# A three-helix grip on an SPOR domain: changes in a minibinder, one candidate at a time

The target is an SPOR domain-containing protein from unclassified *Azospirillum*.

Target sequence: RAAPAATPAPTPAVVGGSGGWRVQLASVRSEGEAAAEWRRLAGRHSDALGGLSMHVAKVDLGPKGVFYRVQGAGADEARAKSVCAQLRAQNVGCVVVRP

Starting minibinder: SEYEQVLKTVKKYLKQKKFTEAFEYTLAHGYQEFRGELFEMIEKEAVKKGDYKLAARTLKTLIDSVPSKAKKYKAKLKKVKKKLAAQ

Computed backbone of the complex, before any changes:
């Protein structure tokens, strides 16, 4: 069984760290909505998400259609886990995504 | 698939009446394309089994994360809060 370590990642545009690790926060139907949702989440959770950059992963889920996954990029493993722990403590969904 | 594995785990917690564990597992492993469906399943079972505190927590999360259905969830939350206050 192939374990996708992550959704096939598009090339990251900007990363501040050595990590290919990401945190997946939301999924929306357009790139414009993805940018808006990232701004909302990064603003609301600036302590956790500060220093991460927006990464949008387009996925085609067949009958469900196309989604744009809003991710924070530029983390190493420890940072991604810490970010998600902080967000989950606030009842915000957060999935650690390996490279 | 990862969805099938997550769904299986959530259903296992629900059978055991471990509603908080189902909720937290969904936060950590539920991909956003199906996380809302999982939370709706969790809320429905929690209400059915009388865990109105967890049901309310789940509805508040749904209101924030699925704004297109927020009106529906707010109506449900109002009913669940009345039941919680009556305990």

Every structure and every effect on binding described here was computed, not measured in a laboratory.

## The loop at 31 and the start of helix 3

The first candidate carried Y31K/Q32H, with residue 31 in the loop after helix 2 and residue 32 at the start of helix 3. It scored below the starting design, which stayed the best design so far. Y31 had packed against the target's V95, whereas K31 sat near the target's R69, positive charge facing positive charge. Q32 had hydrogen-bonded to the target's Q24 and packed on Q24, A26 and S27; H32 kept only the packing on A26 and S27. The like charges and the missing hydrogen bond may both have counted, and the pair cannot be separated.

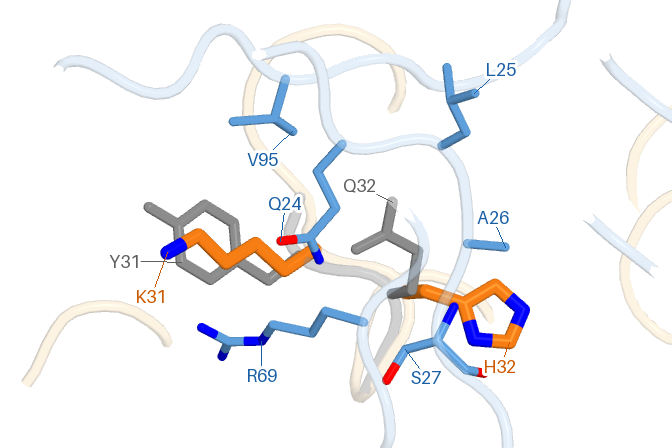
Close-up of Y31K/Q32H, with the old side chains in gray, the new ones in orange and the target's residues, including Q24, A26, R69 and V95, in blue. Throughout, dashed lines are the polar contacts of just the one model drawn; some don't hold up in repeat predictions, and the text doesn't count them.

## Helix 2 against the 91–94 loop, with the acids of helix 3

The next candidate combined F23Y/A28P in helix 2 with E33D in helix 3. By the model it was far less likely to bind, and the starting design was kept. In that design, F23 packed on the target's N91 and A28 on its R88, while E33 hydrogen-bonded to S27, formed a salt bridge with R69 and packed on S27, L61, F67 and R69. With the three replacements together, the model no longer settled on a trustworthy placement. Proline fits poorly inside a helix, which may have contributed, but no single change can be blamed.

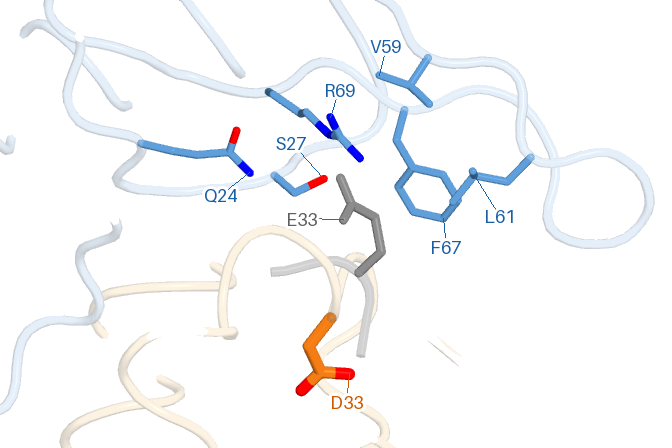
Close-up of E33D with the target's S27, L61, F67 and R69.

L27F/A28V, again in helix 2, then came together with E37K in helix 3. This candidate scored far below the best design so far and was dropped. L27 had been a central contact, packing on the target's R88, N91, V92 and G93 while its backbone hydrogen-bonded to that of C94. A28 packed on R88, and E37 formed a salt bridge with K64. None of this survived in a pose the model trusted. Lysine at 37 would set like charge against K64, a plausible part of the problem, though the two bulkier side chains in helix 2 may matter as much.

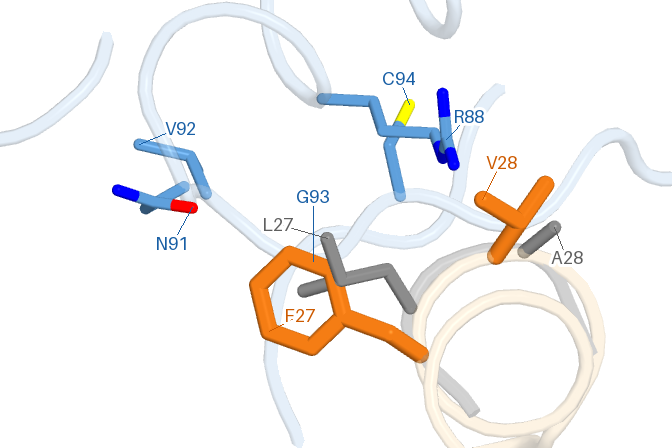
Close-up of L27F/A28V with the target's R88, N91, V92, G93 and C94.

## Helix 4 beside N91 and the arginines

T61S was tried alone, in helix 4. It was expected to hurt binding, so the starting design remained in place. T61 had made only slight contact with the target's N91, while S61 hydrogen-bonded to the backbone of that residue. On paper that is a gain, so the contacts do not explain the lower score.

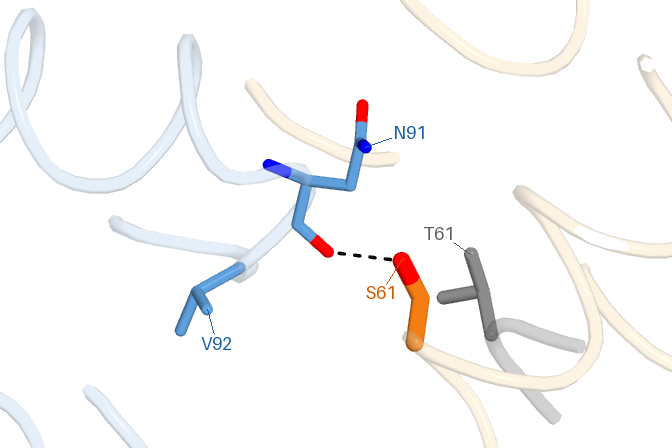
Close-up of T61S with the target's N91 and V92.

L27Y/E33D/D64Q touched helices 2, 3 and 4 at once. The model put this candidate far below the best design so far, which did not change. The leucine's contacts with the 91–94 loop and the glutamate's with S27 and R69 were both at stake, as was D64, which formed salt bridges with the target's R40 and R44. No dependable pose emerged. Glutamine is neutral and cannot replace those salt bridges, but the result belongs to all three replacements jointly.

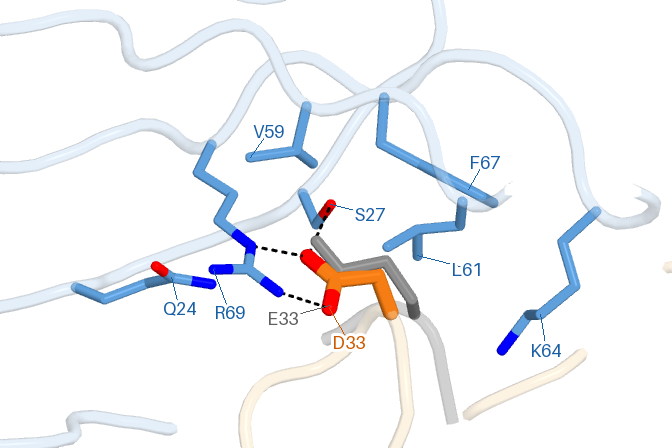
Close-up of E33D with the target's S27, K64, F67 and R69.

## Back to helix 2 and the 31 loop

F23K/Q32P paired a change in helix 2 with one at the start of helix 3. It scored below the starting design and was not carried forward. K23 exchanged the phenylalanine's packing on the target's N91 for a hydrogen bond to it, but the binder's R57 lost its own hydrogen bond to the same residue. P32 still packed on Q24, A26 and S27, without the glutamine's hydrogen bond to Q24. Proline's side chain has no polar group to restore that bond, a likely but unproven part of the loss.

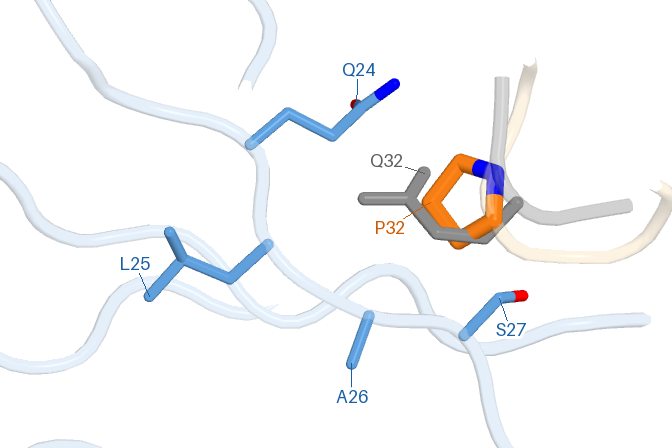
Close-up of Q32P with the target's Q24, L25, A26 and S27.

Y31P changed the loop residue alone. This candidate scored above the starting design and became the best design so far, so P31 was carried forward. The tyrosine's packing on the target's V95 disappeared, and P31 itself only grazed R69. Next to it in helix 3, however, E33 gained packing on the target's K64 and a hydrogen bond to it from its own backbone. The benefit may therefore have come through the neighboring glutamate rather than from proline's direct contact.

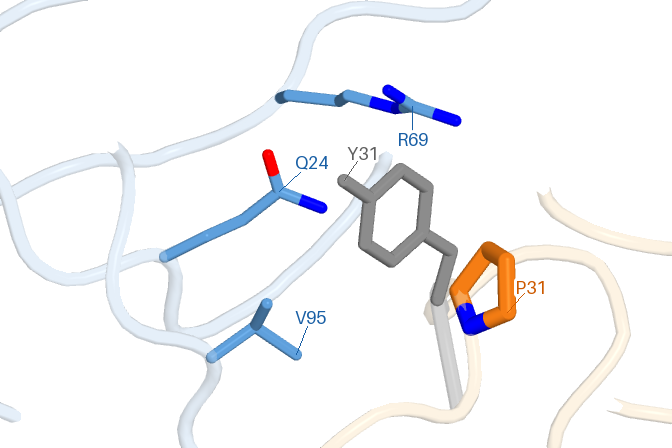
Close-up of Y31P with the target's Q24, R69 and V95.

## N91 again, and the charged patch around R69

T61S returned, now alongside P31. This time it scored level with the best design so far, which was retained. S61, like T61, made only marginal contact with the target's N91, and E33 picked up packing on R69. Threonine and serine are both small and polar, which may be why so little changed; the lower score of the same replacement earlier remains unexplained.

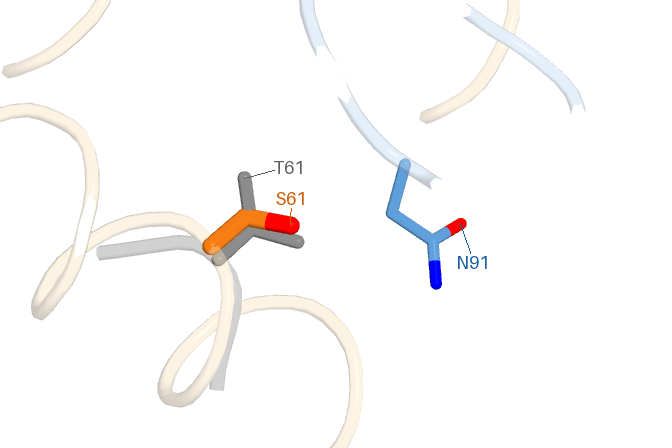
Close-up of T61S with the target's N91.

F23L/E24A in helix 2 were then joined to E33R in helix 3. Predicted binding fell sharply, and the P31 design stayed in front. E24 had no steady contact with the target, but F23 packed on N91, and E33 held S27, K64 and R69 through hydrogen bonds and a salt bridge. The model could not place the new candidate with confidence. Arginine at 33 would bring positive charge towards K64 and R69, which probably hurt, though the other two replacements were not tested separately.

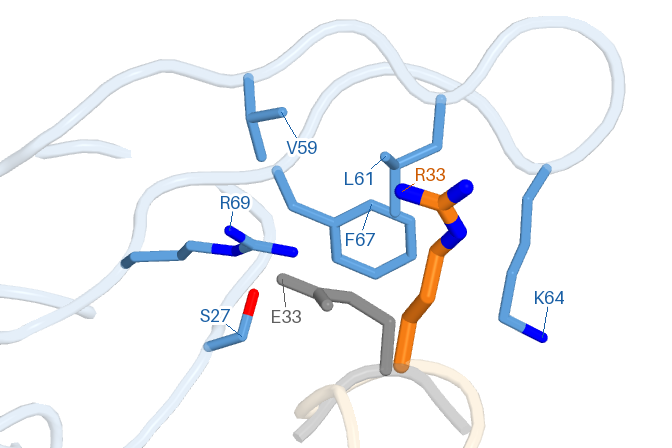
Close-up of E33R, laid onto the earlier design's pose, with the target's S27, K64, F67 and R69.

## The K64 side and positions away from the target

F34Y/K49H/K69A followed, the first two in helix 3 and the third in a loop. The candidate scored above the best design so far and replaced it, carrying all three changes forward. Y34 packed on the target's L61 and K64 just as F34 had. Positions 49 and 69 had no steady contact with the target before or after. Tyrosine keeps the aromatic ring, consistent with the preserved packing, but the contacts do not show where the improvement came from.

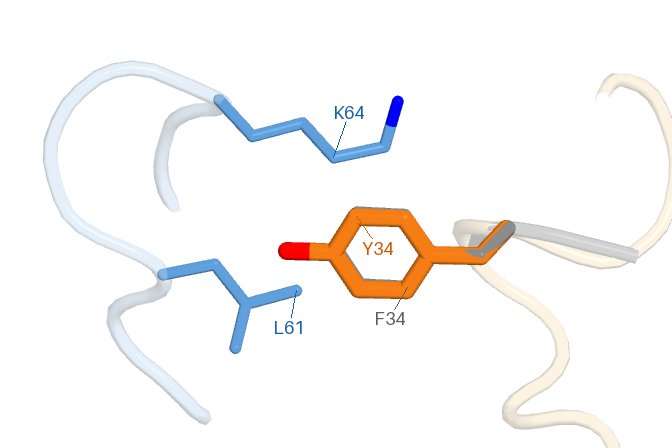
Close-up of F34Y with the target's L61 and K64.

H29Y/R57Q combined a loop residue with one in helix 4. By the model this was far less likely to bind, and it was set aside. H29 had made only slight contact with the target's V95, whereas R57 packed on N91 and hydrogen-bonded to it. The predicted pose was no longer reliable. Glutamine is shorter than arginine and may not reach N91 as well, yet H29Y could also be responsible.

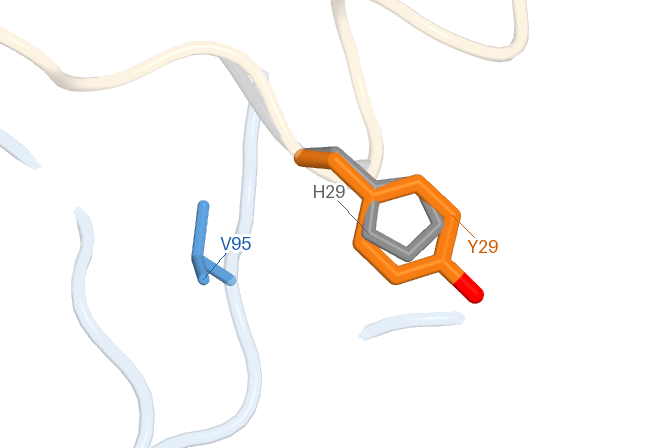
Close-up of H29Y, laid onto the earlier design's pose, with the target's V95.

Q5I/T61S/K81E spanned helices 1, 4 and 5. The candidate scored far below the best design so far, which stood. Q5 and K81 had no steady contact with the target, and T61 met N91 only lightly. The model nevertheless lost confidence in the whole placement, and nothing in the contacts accounts for so large a drop.

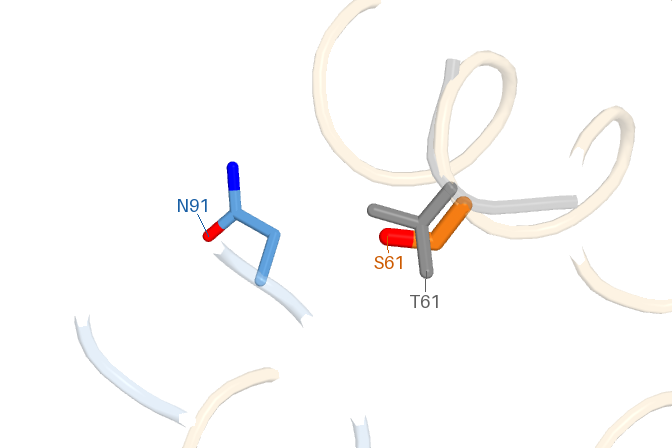
Close-up of T61S, laid onto the earlier design's pose, with the target's N91.

## R88 under helix 2, and the strand facing helix 3

A28K was made alone in helix 2. It was expected to hurt binding badly, so A28 was kept. K28 still packed on the target's R88, as the alanine had, but now with like charge close by. L27 gained packing on V92, while E33 lost its packing on K64 and Y34 its packing on L61. Repulsion between K28 and R88 is the simplest reading.

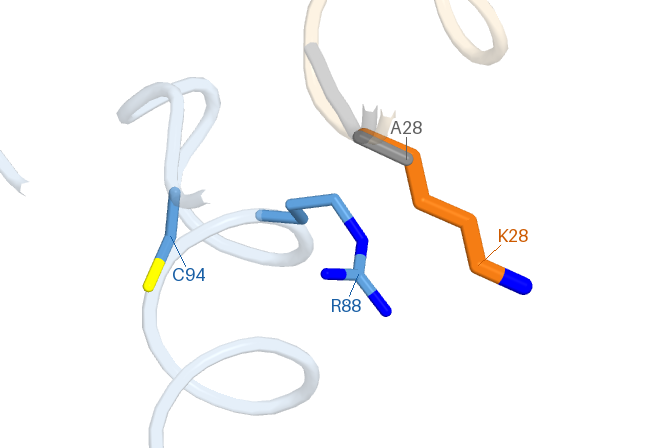
Close-up of A28K with the target's R88 and C94.

Q32E/Y34I/R35L altered three nearby positions in helix 3. The model scored the candidate far below the best design so far, and none of the three was kept. Q32 had hydrogen-bonded to both the side chain and the backbone of the target's Q24 and packed along Q24, L25, A26 and S27. Y34 packed on L61 and K64, and R35 on G93. No confident arrangement replaced these contacts. Glutamate puts a negative charge where a neutral amide had fitted, one possible cause among three.

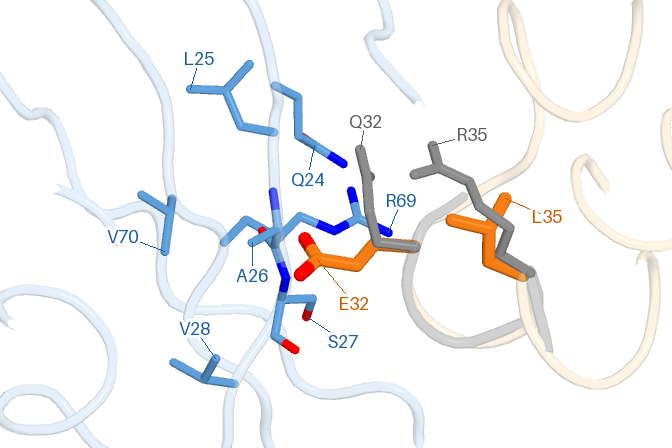
Close-up of Q32E/R35L, laid onto the earlier design's pose, with the target's Q24, A26, S27 and R69.

## The far side of helix 3, and helix 5

F39N in helix 3 was paired with K83L in helix 5. The pair scored above the best design so far and was carried forward. Neither position had a steady contact with the target, before or after. Elsewhere, Q32 gained a hydrogen bond to the backbone of the target's A26 and packing on V95, but lost packing on L25 and S27, and Y34 lost its packing on L61. These mixed shifts do not clearly explain the gain.

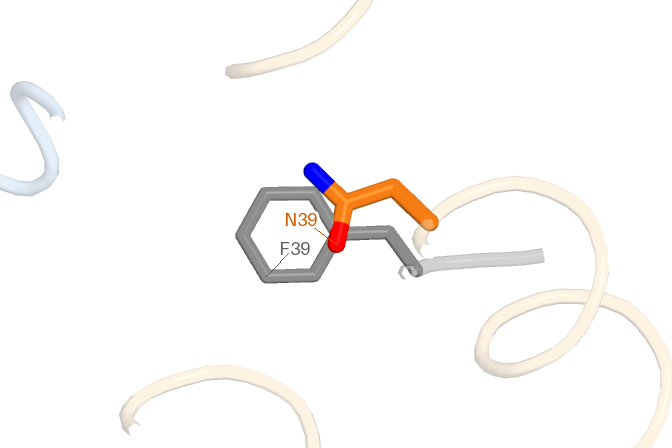
Close-up of F39N, with no target residue close enough to be drawn.

K81E, alone in helix 5, left the score essentially unchanged, and K81 was retained. Neither side chain had a steady contact with the target, which fits the neutral result.

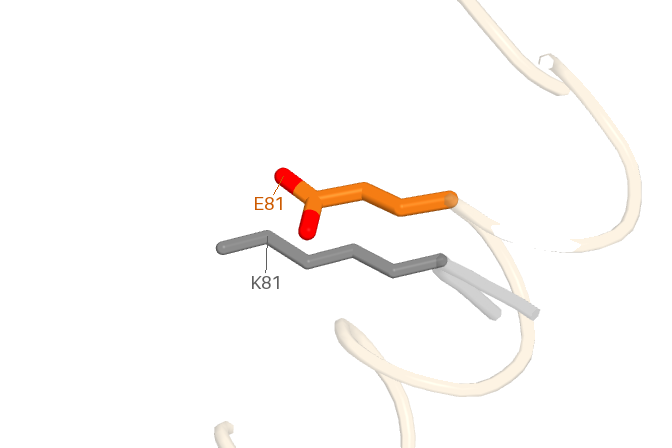
Close-up of K81E, with no target residue close enough to be drawn.

Q5I/T61S/V66F placed changes in helix 1, helix 4 and the loop after it. The candidate came out about even with the best design so far and was not adopted. S61 hydrogen-bonded to the backbone of the target's N91, and D64 gained a salt bridge and a backbone hydrogen bond to R40, while Q32 lost its packing on A26. Positions 5 and 66 stayed out of steady contact. Any benefit from the new polar contacts was evidently not enough to move the score.

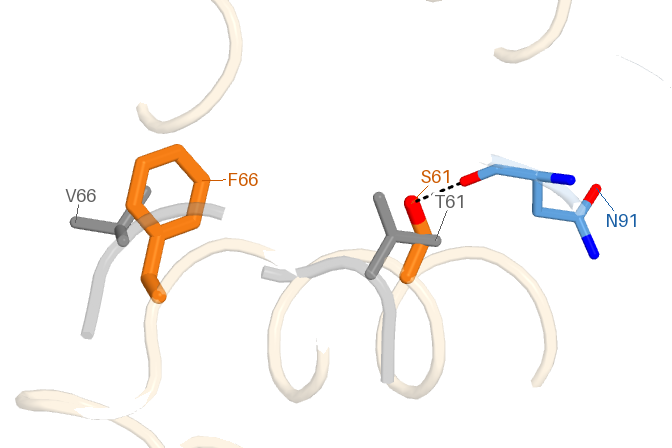
Close-up of T61S/V66F with the target's N91.

## The assembled interface

The best design overall was the one carrying Y31P/F34Y/F39N/K49H/K69A/K83L. It scored far above the starting design, and the model was confident of its predicted interface.

Final design: SEYEQVLKTVKKYLKQKKFTEAFEYTLAHGPQEYRGELNEMIEKEAVKHGDYKLAARTLKTLIDSVPSAAKKYKAKLKKVKKLLAAQ

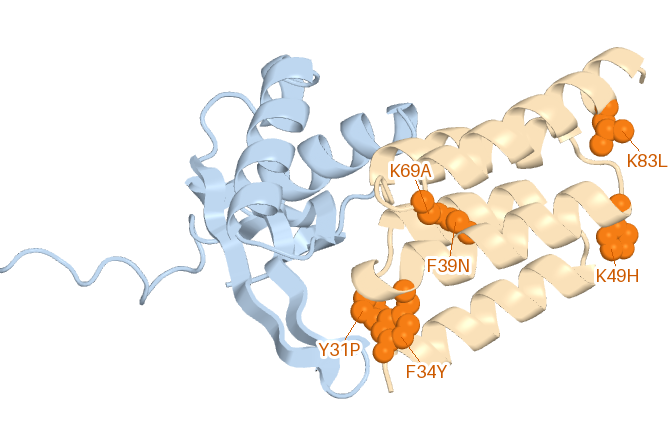
The whole final complex, with the target in pale blue, the binder in pale orange and the side chains that differ from the start as orange spheres.

## What this target wants from a binder

The predictions favor a helix 2 that lies close to the target's R88 and 91–94 loop. Position 28 should stay small and uncharged: lysine there, tested alone, scored far lower. Leucine at 27 and phenylalanine at 23 supply the nonpolar packing, and no candidate that replaced either one scored better, though those changes always came in company.

Helix 3 needs acids facing the target's basic residues. Glutamate at 33 serves S27, K64 and R69, and glutamate at 37 pairs with K64. Aspartate or arginine at 33, and lysine at 37, appeared only in candidates that scored far lower, again with other changes. Position 32 favors glutamine, neutral and able to hydrogen-bond along the strand at Q24 and A26; histidine, proline and glutamate all featured in weaker candidates. An aromatic residue at 34 keeps the packing on K64, and proline at 31 is the one contact-region change that improved the score by itself.

In helix 4, arginine at 57 holds N91, while threonine or serine at 61 makes little consistent difference. An acid at 64 can pair with R40, though that contact came and went without clearly setting the score.

Above all, the predictions advise against new positive charge near R69, K64 or R88. They also leave a caution: replacements at 39, 49, 69 and 83, away from the target, accompanied better scores that direct contacts cannot explain.